Engineer: An arginine on one of the target's helices sits in the middle of this site, with heavy chain (HC) and light chain (LC) loops of an antibody Fv on either side. The target is a Pseudomonas transcriptional regulator, possibly just one domain of it.

The target sequence is: MNRALQVCGNNQSELARRCGVKQPHVWKWLKAGRVPTERVLAVSRASGGTVLPHELRPDLSDIFPAPLVGIASAA

The starting Fv is: VH: EVKLVESGEGLVKPGGSLKLSCAASGFTIGDYWMSWVRQTPEKRLDWVAYIMSFTDVEYYADTVKGRFTISRDNARNTLYLQMSSLKSEDTAMYYCTRIRFGPYFFAMDVWGTGTTVTVSS VL: DIVMTQSQKFMSTSVGDRVSVTCKASQNIYDFLAWYQQKSGQSPKVVIYSASYRYSGVPDRFTGSGSGTDFTLTISNVQSEDLAEYFCHQLLGRSWTFGGGTKLEIK

Here is the predicted structure of the unmutated complex.
């Protein structure tokens, strides 16, 4: 989550705009340390794919499996 | 009207250098990720580099890393690609592109007209 | 690097037909895929983004589908102006790659 914000220049309103939500939603996600399941792809996309869906919600590997067979994390 | 126009075409020898420019109109270049993509004579598209909005973080394809530098001048609304140590495989049509973000949108939504770089002995 | 494979380099079809262009990723790219159309002598133009969404002004005969590793661009009721080369493009992570292209020929 913090890396996605960094890609947006640490601007919560810009991350919110890319995700199609309001800035208070982003603030709640940062405070909780967790992205809602339905927002995972939007946050990953807002980071330009530099933060992967499985990195945002590693607890949901059934829905967001790692992208590479046999290799763990990407950049 | 949103528009990108590349310039700086050239014929250079291997090991030479060339700087490409991309003039943007109809939008503020600093608000978007900007990219260079090249199209080889065989018509393959190769991504070259991008530069992020706000942070100006740069990423490069492995084939050009250390040889090419992407940069922009917000005052002139212009993107640049400085190329050095050119190789024959760098011969291509070079496009600059704009990347747009939205709730579902993530793609190169504007492409320039292209400028030709030829690297030949 | 993520390899994007378009297994058919050329496809021939007739006006009014339905054609499907396929693209396969070497690993899961979720829906981080765009399709571009390039007509002869022109720059590429985006037609589909995020695997299945049509870019503004693209006719609804263009449909994108798929996720994960297998993606399809379908053109129904093909028109003569659809003569072009079509490229898929993955936008996952720090290194972006294109498919090799599929050239659609209209009889």
């Amino acid at each position: 989550m913090n890396r996605a914000l960094q890609v947006c220049g640490n601007n919560q309103s810009e991350l919110a705009r890319r995700c199609g939500v309001k800035q208070p939603h982003v603030w709640k996600w940062l405070k909780a340390g967790r992205v809602p399941t339905e927002r995972v792809l939007a946050v990953s996309r807002a980071s330009g794919g530099t933060v992967l869906p499985h990195e945002l919600r590693p607890d949901l590997s059934d829905i967001f499996p790692a992208p590479l067979v046999g290799i763990a994390s990407a950049a | 009207e949103v528009k990108l126009v590349e310039s700086g075409e050239g014929l250079v020898k291997p090991g030479g250098s060339l700087k490409l420019s991309c003039a943007a109109s109809g939008f503020t270049i600093g608000d978007y990720w900007m990219s260079w993509v090249r199209q080889t004579p065989e018509k393959r598209l190769d991504w070259v580099a991008y530069i992020m909005s706000f942070t100006d973080v740069e990423y490069y394809a492995d084939t050009v890393k250390g040889r090419f530098t992407i940069s922009r001048d917000n005052a002139r609304n212009t993107l640049y690609l400085q190329m050095s140590s050119l190789k024959s495989e760098d011969t291509a049509m070079y496009y600059c592109t704009r990347i747009r973000f939205g709730p579902y949108f993530f793609a190169m939504d504007v492409w320039g007209t292209g400028t030709t770089v030829t690297v030949s002995s | 690097d993520i390899v994007m494979t378009q297994s058919q380099k050329f496809m021939s079809t007739s006006v009014g037909d339905r054609v499907s262009v396929t693209c396969k990723a070497s690993q899961n790219i979720y829906d981080f895929l765009a399709w571009y159309q390039q007509k002869s002598g022109q720059s590429p133009k985006v037609v589909i983004y995020s695997a299945s969404y049509r870019y503004s002004g693209v006719p609804d005969r263009f449909t994108g589908s798929g996720s994960g590793t297998d993606f399809t661009l379908t053109i129904s009721n093909v028109q003569s102006e659809d003569l072009a080369e079509y490229f898929c493009h993955q936008l996952l992570g720090r290194s972006w790659t294109f498919g090799g292209g599929t050239k659609l020929e209209i009889k």

How should I read what follows?

Analyst: All structures are computed, and each mutation's effect is inferred from a predicted interface, not measured. Numbering runs sequentially along each chain. Residues marked HC or LC are the antibody's, and unmarked ones, such as that arginine, R45, are the target's. Each trial is compared with the running best, initially the starting Fv.

Engineer: Take F to I at position 101, in the third HC loop. HC F101 packs against R18, A46 and G48, and its backbone hydrogen-bonds to R17. What happens?

Analyst: The mutation is expected to reduce affinity. Isoleucine only grazes R18, R45 and A46, and the hydrogen bond disappears. A short, branched side chain probably cannot cover the surface that the flat ring does.

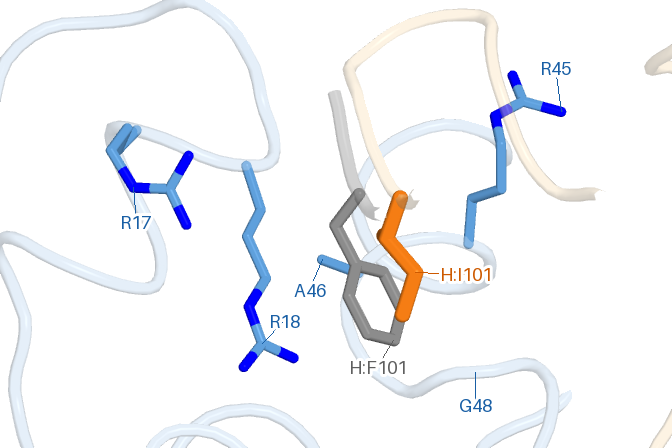
HC F to I at position 101 near R17, R18, A46 and G48, with the old side chain gray, the new one orange and the target's residues blue. Each close-up shows one of several predicted models, with close polar atoms joined by dashes; the discussion ignores those that don't recur across predictions.

Engineer: How about F to Q at HC position 54 with G to S at LC position 93? HC F54 rests against E14, and LC G93 shares a backbone hydrogen bond with G49.

Analyst: Expect a large reduction in affinity. The model cannot place this variant with confidence. Losing the ring or crowding the close backbone contact could each be responsible.

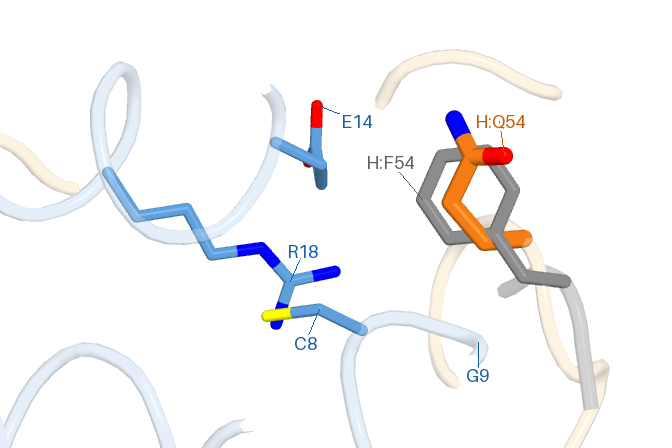
HC F to Q at position 54, with C8, G9, E14 and R18.

Engineer: In the second HC loop, HC M52 packs against V7. What about M to N at position 52?

Analyst: That is expected to reduce affinity sharply, and no reliable pose emerges. A short, polar amide is probably a poor partner for valine's hydrocarbon side chain.

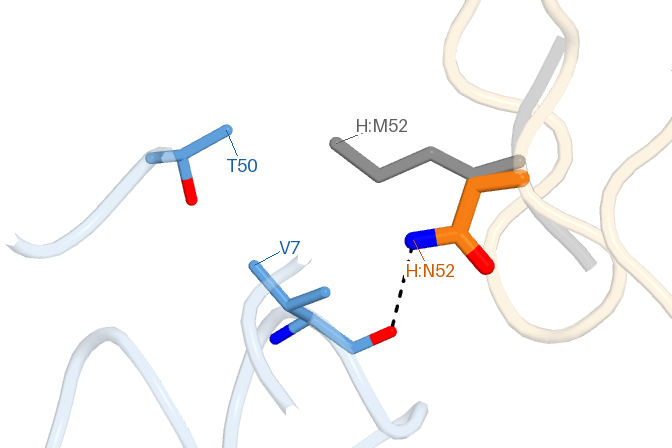
HC M to N at position 52, beside V7 and T50.

Engineer: Consider N to S at position 28 and F to P at position 32, both in the first LC loop. LC N28 skims P65 and P67, while LC F32 lies against S44, R45 and G49.

Analyst: Predicted affinity falls steeply, with no dependable pose. I suspect the proline, which removes a broad ring and constrains the backbone, but the pairing leaves that unproven.

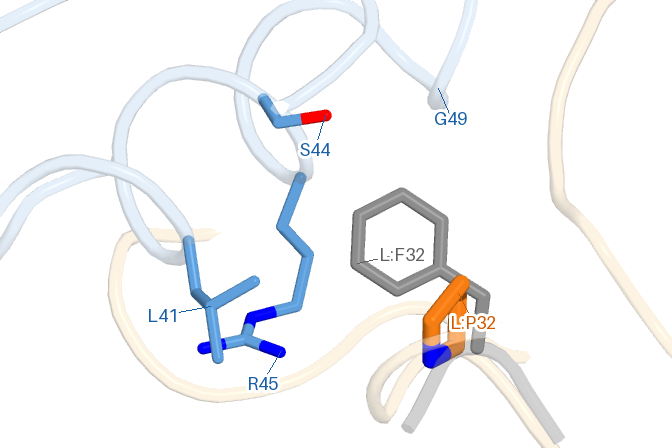
LC F to P at position 32, laid onto the earlier design's pose, with L41, S44, R45 and G49.

Engineer: What of N to A at LC position 28 with R to K at LC position 94? The asparagine only skims those two prolines, and the arginine has no consistent target contact.

Analyst: Together they are expected to reduce affinity greatly. The binding arrangement becomes uncertain, and the sparse original contacts do not explain why.

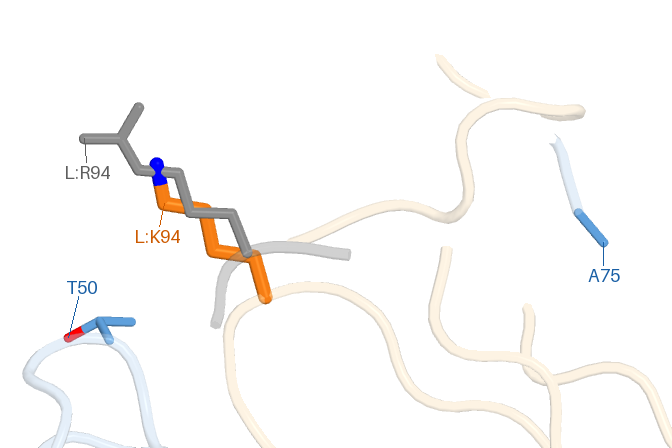
LC R to K at position 94, with T50 and A75.

Engineer: Suppose the HC takes M to L at position 52 and F to Y at position 106. The old residues pack against V7 and against R45 and G48, respectively.

Analyst: Expected affinity is about unchanged, so the running best stays. Both replacements keep those contacts, and HC Y106 adds a hydrogen bond to the G48 backbone. However, LC F32 and LC G93 lose their contacts with G49, which may cancel the gain.

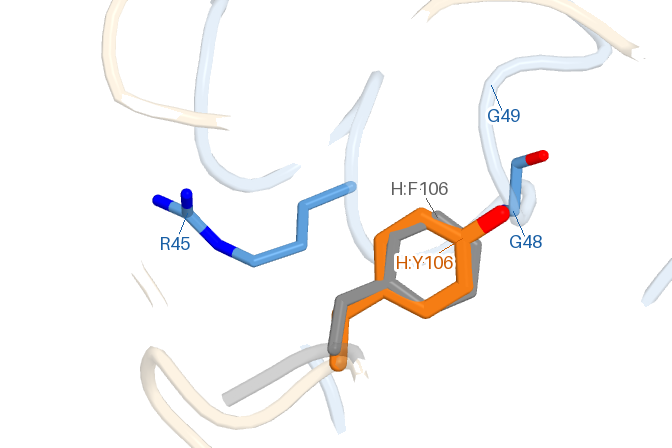
HC F to Y at position 106, near R45, G48 and G49.

Engineer: LC D31 forms a salt bridge with R45. What does D to S at position 31 do?

Analyst: A large loss of affinity is expected, and the model finds no convincing pose. Serine is shorter and uncharged, so the likely cause is that R45 loses its negative partner.

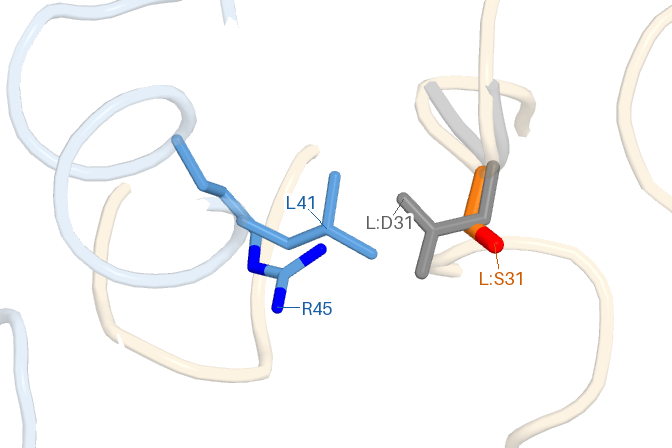
LC D to S at position 31, laid onto the earlier design's pose, with L41 and R45.

Engineer: And M to L at HC position 52 alone, where methionine touches V7?

Analyst: It is expected to leave affinity much the same, and is not kept. Leucine makes no consistent target contact here, and LC F32 slips off G49. Since leucine is tolerated even so, hydrophobic character may matter more at this position than the exact contact with V7.

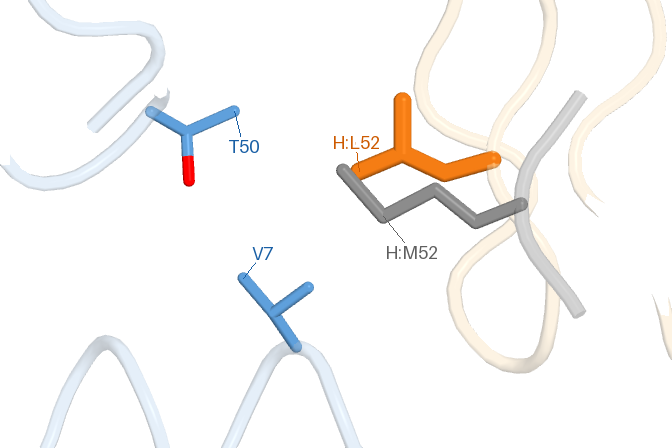
HC M to L at position 52, beside V7 and T50.

Engineer: Take P to S at HC position 103 with R to H at LC position 94. The proline sits against G20, and the arginine has no stable partner on the target.

Analyst: This pair is expected to reduce affinity severely, leaving no trustworthy pose. Proline may hold the third HC loop in shape, but its part cannot be separated from the histidine's.

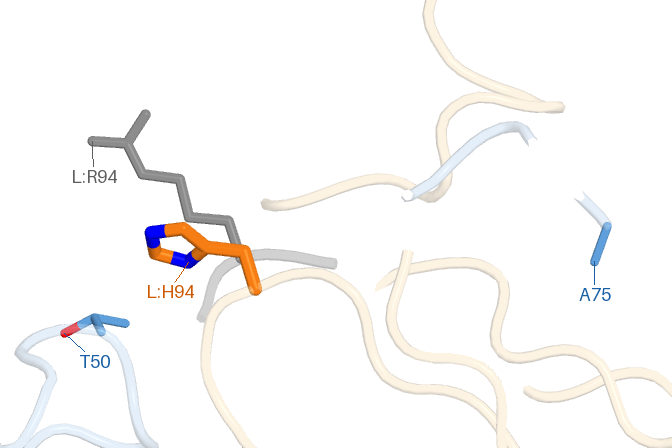
LC R to H at position 94, with T50 and A75.

Engineer: What about F to Q at position 105 and F to L at position 106, both in the HC? HC F105 only brushes R45, while HC F106 packs against R45 and G48.

Analyst: These are expected to enhance affinity, and both enter the running best. HC Q105 still brushes R45 and HC L106 keeps both partners, so the contacts do not explain the gain. Shedding two bulky rings may help the loop settle, but neither mutation can take the credit alone.

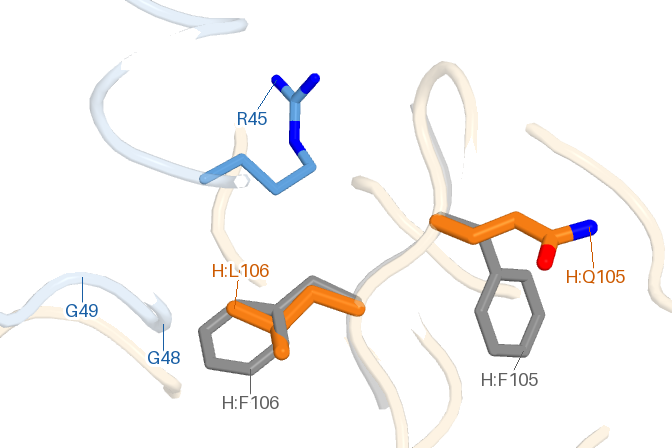
HC F to Q at position 105 and F to L at position 106, near R45, G48 and G49.

Engineer: On that background, HC M52 still packs against V7. How does M to N at position 52 fare?

Analyst: It is expected to reduce affinity, though less drastically than before. Asparagine hydrogen-bonds to the V7 backbone, and LC Y30 gains a bond to the P65 backbone, which it also had in the starting Fv. Those bonds apparently do not make up for losing a hydrophobic side chain.

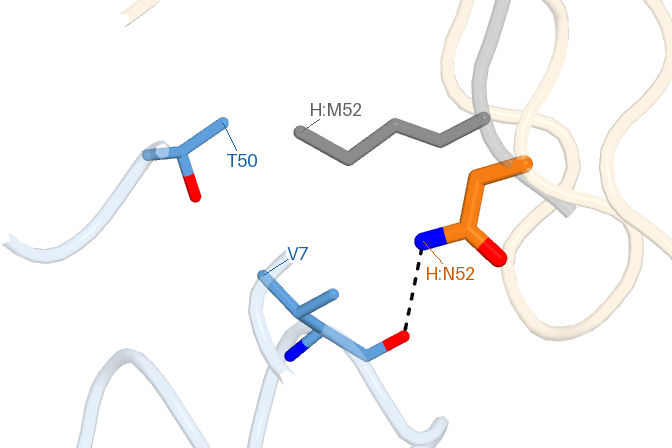
HC M to N at position 52, shown with V7 and T50.

Engineer: Consider F to Y at position 101 with Y to W at position 104, both in the HC. HC F101 holds R17 through its backbone and packs against R18, A46 and G48. HC Y104 grazes R18 and R45.

Analyst: Expected affinity drops a long way. The pose shifts, with HC Y101 hydrogen-bonding to the backbones of R18 and A46, and HC W104 only brushing R45. HC Y50 and HC T55 gain contacts, but HC W33 leaves V7 and S47, and HC L106 leaves G48. The larger side chains seem to trade good packing for new hydrogen bonds.

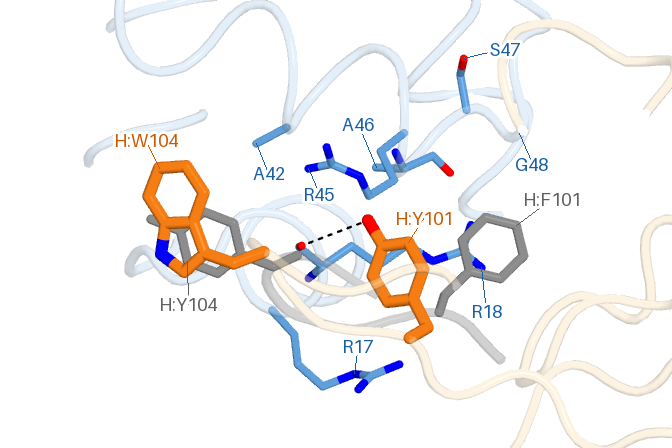
HC F to Y at position 101 and Y to W at position 104, with R17, R18, R45, A46 and G48.

Engineer: In the third LC loop, LC R94 now just brushes S73 and A74. What about R to T at position 94?

Analyst: This mutation is expected to enhance affinity and joins the running best. Threonine packs against T50, so a compact side chain probably fits better than a long, flexible one. Lysine and histidine are also larger, though each came with a second mutation.

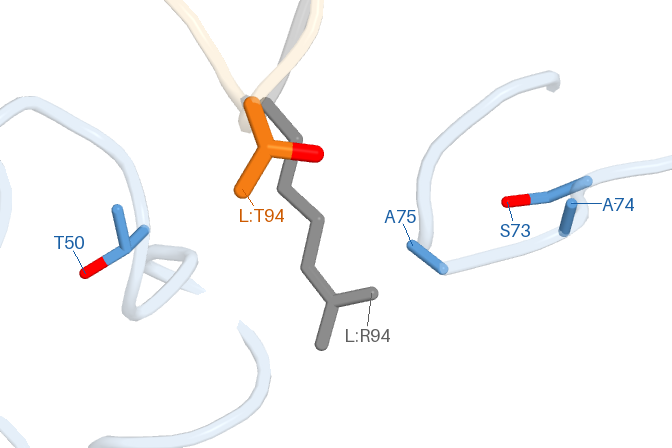
LC R to T at position 94, with T50, S73, A74 and A75.

Engineer: Nearby, LC L92 packs against L52. What follows from L to Q at position 92?

Analyst: Reduced affinity is the expectation. Glutamine makes only glancing contact with L52 and P53. HC Y59 picks up T50, but LC F32 and LC G93 lose G49, and LC Q27 loses its hydrogen bond to the L68 backbone. The leucine pairing probably steadies this side of the interface.

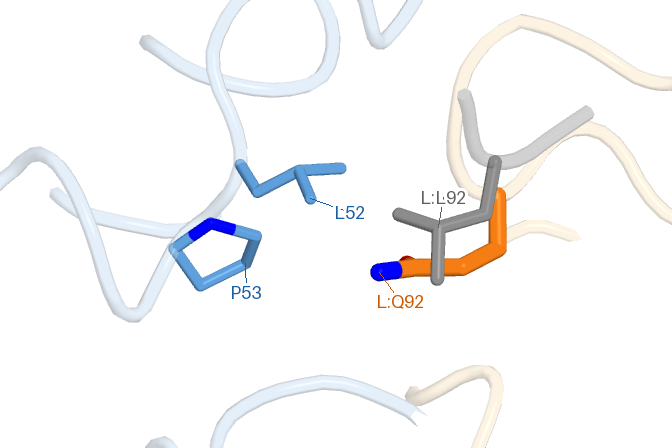
LC L to Q at position 92, beside L52 and P53.

Engineer: How about S to N at HC position 53 with D to L at LC position 31? The serine now only grazes V7 and R18, and the aspartate has its salt bridge with R45.

Analyst: The pair is expected to reduce affinity substantially. HC N53 stays marginal, while LC L31 hardly reaches R45. LC Q27 loses its L68 bond and LC F32 its G49 contact. The missing charge is the likelier cause, given the result with serine at LC position 31.

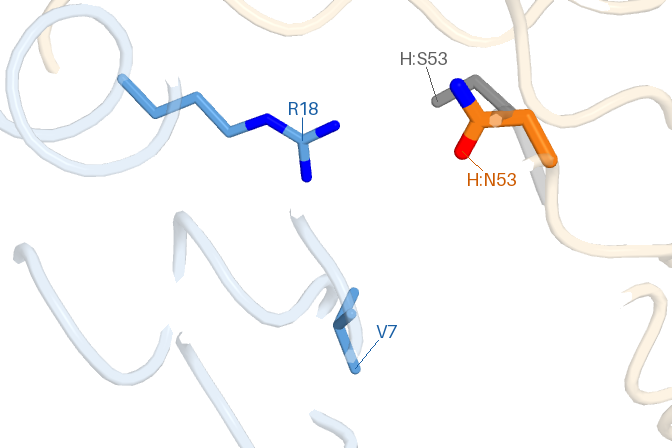
HC S to N at position 53, with V7 and R18.

Engineer: LC F32 now lies against L41, S44, R45 and G49. What does F to L at position 32 do?

Analyst: A steep reduction in affinity is expected, with no well-defined pose. Leucine is hydrophobic too, so the site probably needs the ring's breadth, which proline also lacks.

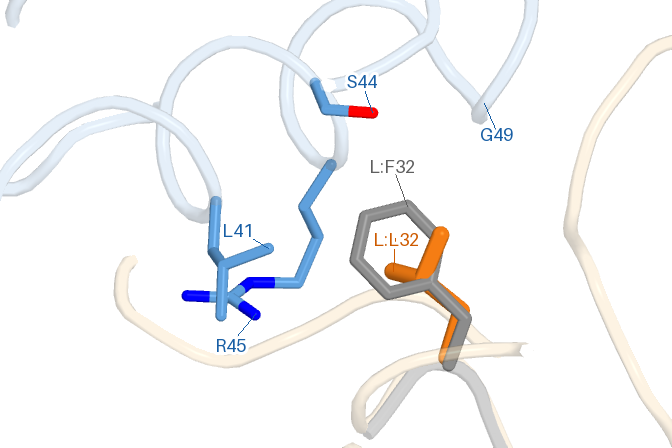
LC F to L at position 32, with L41, S44, R45 and G49.

Engineer: What about F to Y at HC position 101 by itself? The phenylalanine retains its R17 bond and its packing against R18, A46 and G48.

Analyst: That is expected to reduce affinity markedly, and the model settles on no reliable pose. One added hydroxyl is enough, suggesting a snug fit with no room for a polar tip.

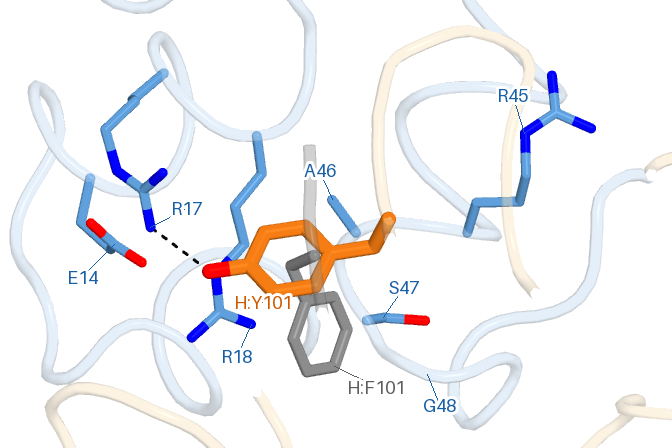
HC F to Y at position 101, with R17, R18, R45, A46 and G48.

Engineer: Take N to W at position 28 and L to S at position 92, both in the LC. LC N28 skims P65, and LC L92 packs against L52.

Analyst: Expected affinity is far lower. Tryptophan packs against P65 and P67, but serine scarcely touches G49 and L52. LC Q27 gains P67 but loses its L68 bond, LC F32 gains P53, and HC F54 loses C8 and G9. Losing the leucine may be the cause, as with glutamine, though tryptophan could contribute.

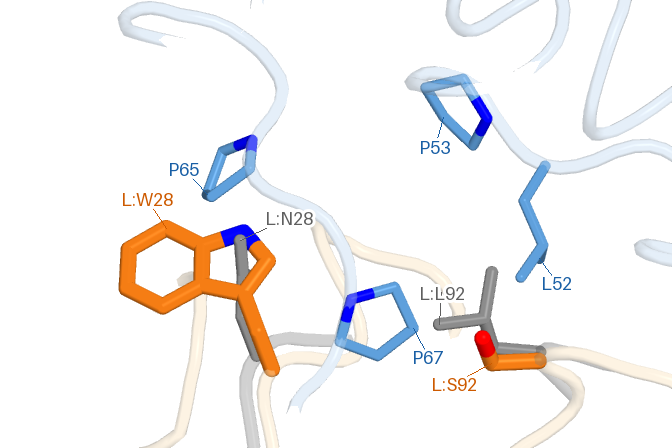
LC N to W at position 28 and L to S at position 92, with L52, P53, P65 and P67.

Engineer: Which design comes out best overall?

Analyst: The one with F to Q at HC position 105, F to L at HC position 106 and R to T at LC position 94. Together these are expected to enhance affinity greatly over the start, though the predicted interface is only moderately confident.

Its sequence is: VH: EVKLVESGEGLVKPGGSLKLSCAASGFTIGDYWMSWVRQTPEKRLDWVAYIMSFTDVEYYADTVKGRFTISRDNARNTLYLQMSSLKSEDTAMYYCTRIRFGPYQLAMDVWGTGTTVTVSS VL: DIVMTQSQKFMSTSVGDRVSVTCKASQNIYDFLAWYQQKSGQSPKVVIYSASYRYSGVPDRFTGSGSGTDFTLTISNVQSEDLAEYFCHQLLGTSWTFGGGTKLEIK

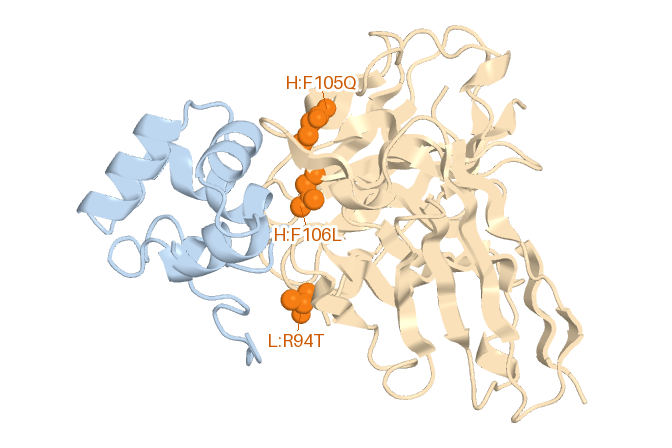
The whole final complex, with the target pale blue, the binder pale orange and the side chains that differ from the start as orange spheres.

Engineer: So what does this target want from a binder?

Analyst: Around R45, the predictions favor a negative charge at LC 31 and a broad ring at LC 32. They favor phenylalanine at HC 101 against R18, A46 and G48, methionine or leucine at HC 52 near V7, and leucine at LC 92 against L52. Threonine suits T50 at LC 94, and glutamine and leucine work as a pair at HC 105 and 106.

HC W33, HC F54, HC P103, LC Q27, LC Y30 and LC G93 also carry the modelled interface, though none is tested alone. The predictions argue against neutralizing LC 31, shrinking either key ring, adding a hydroxyl at HC 101, or trading hydrophobic packing for polar side chains, even when new hydrogen bonds appear.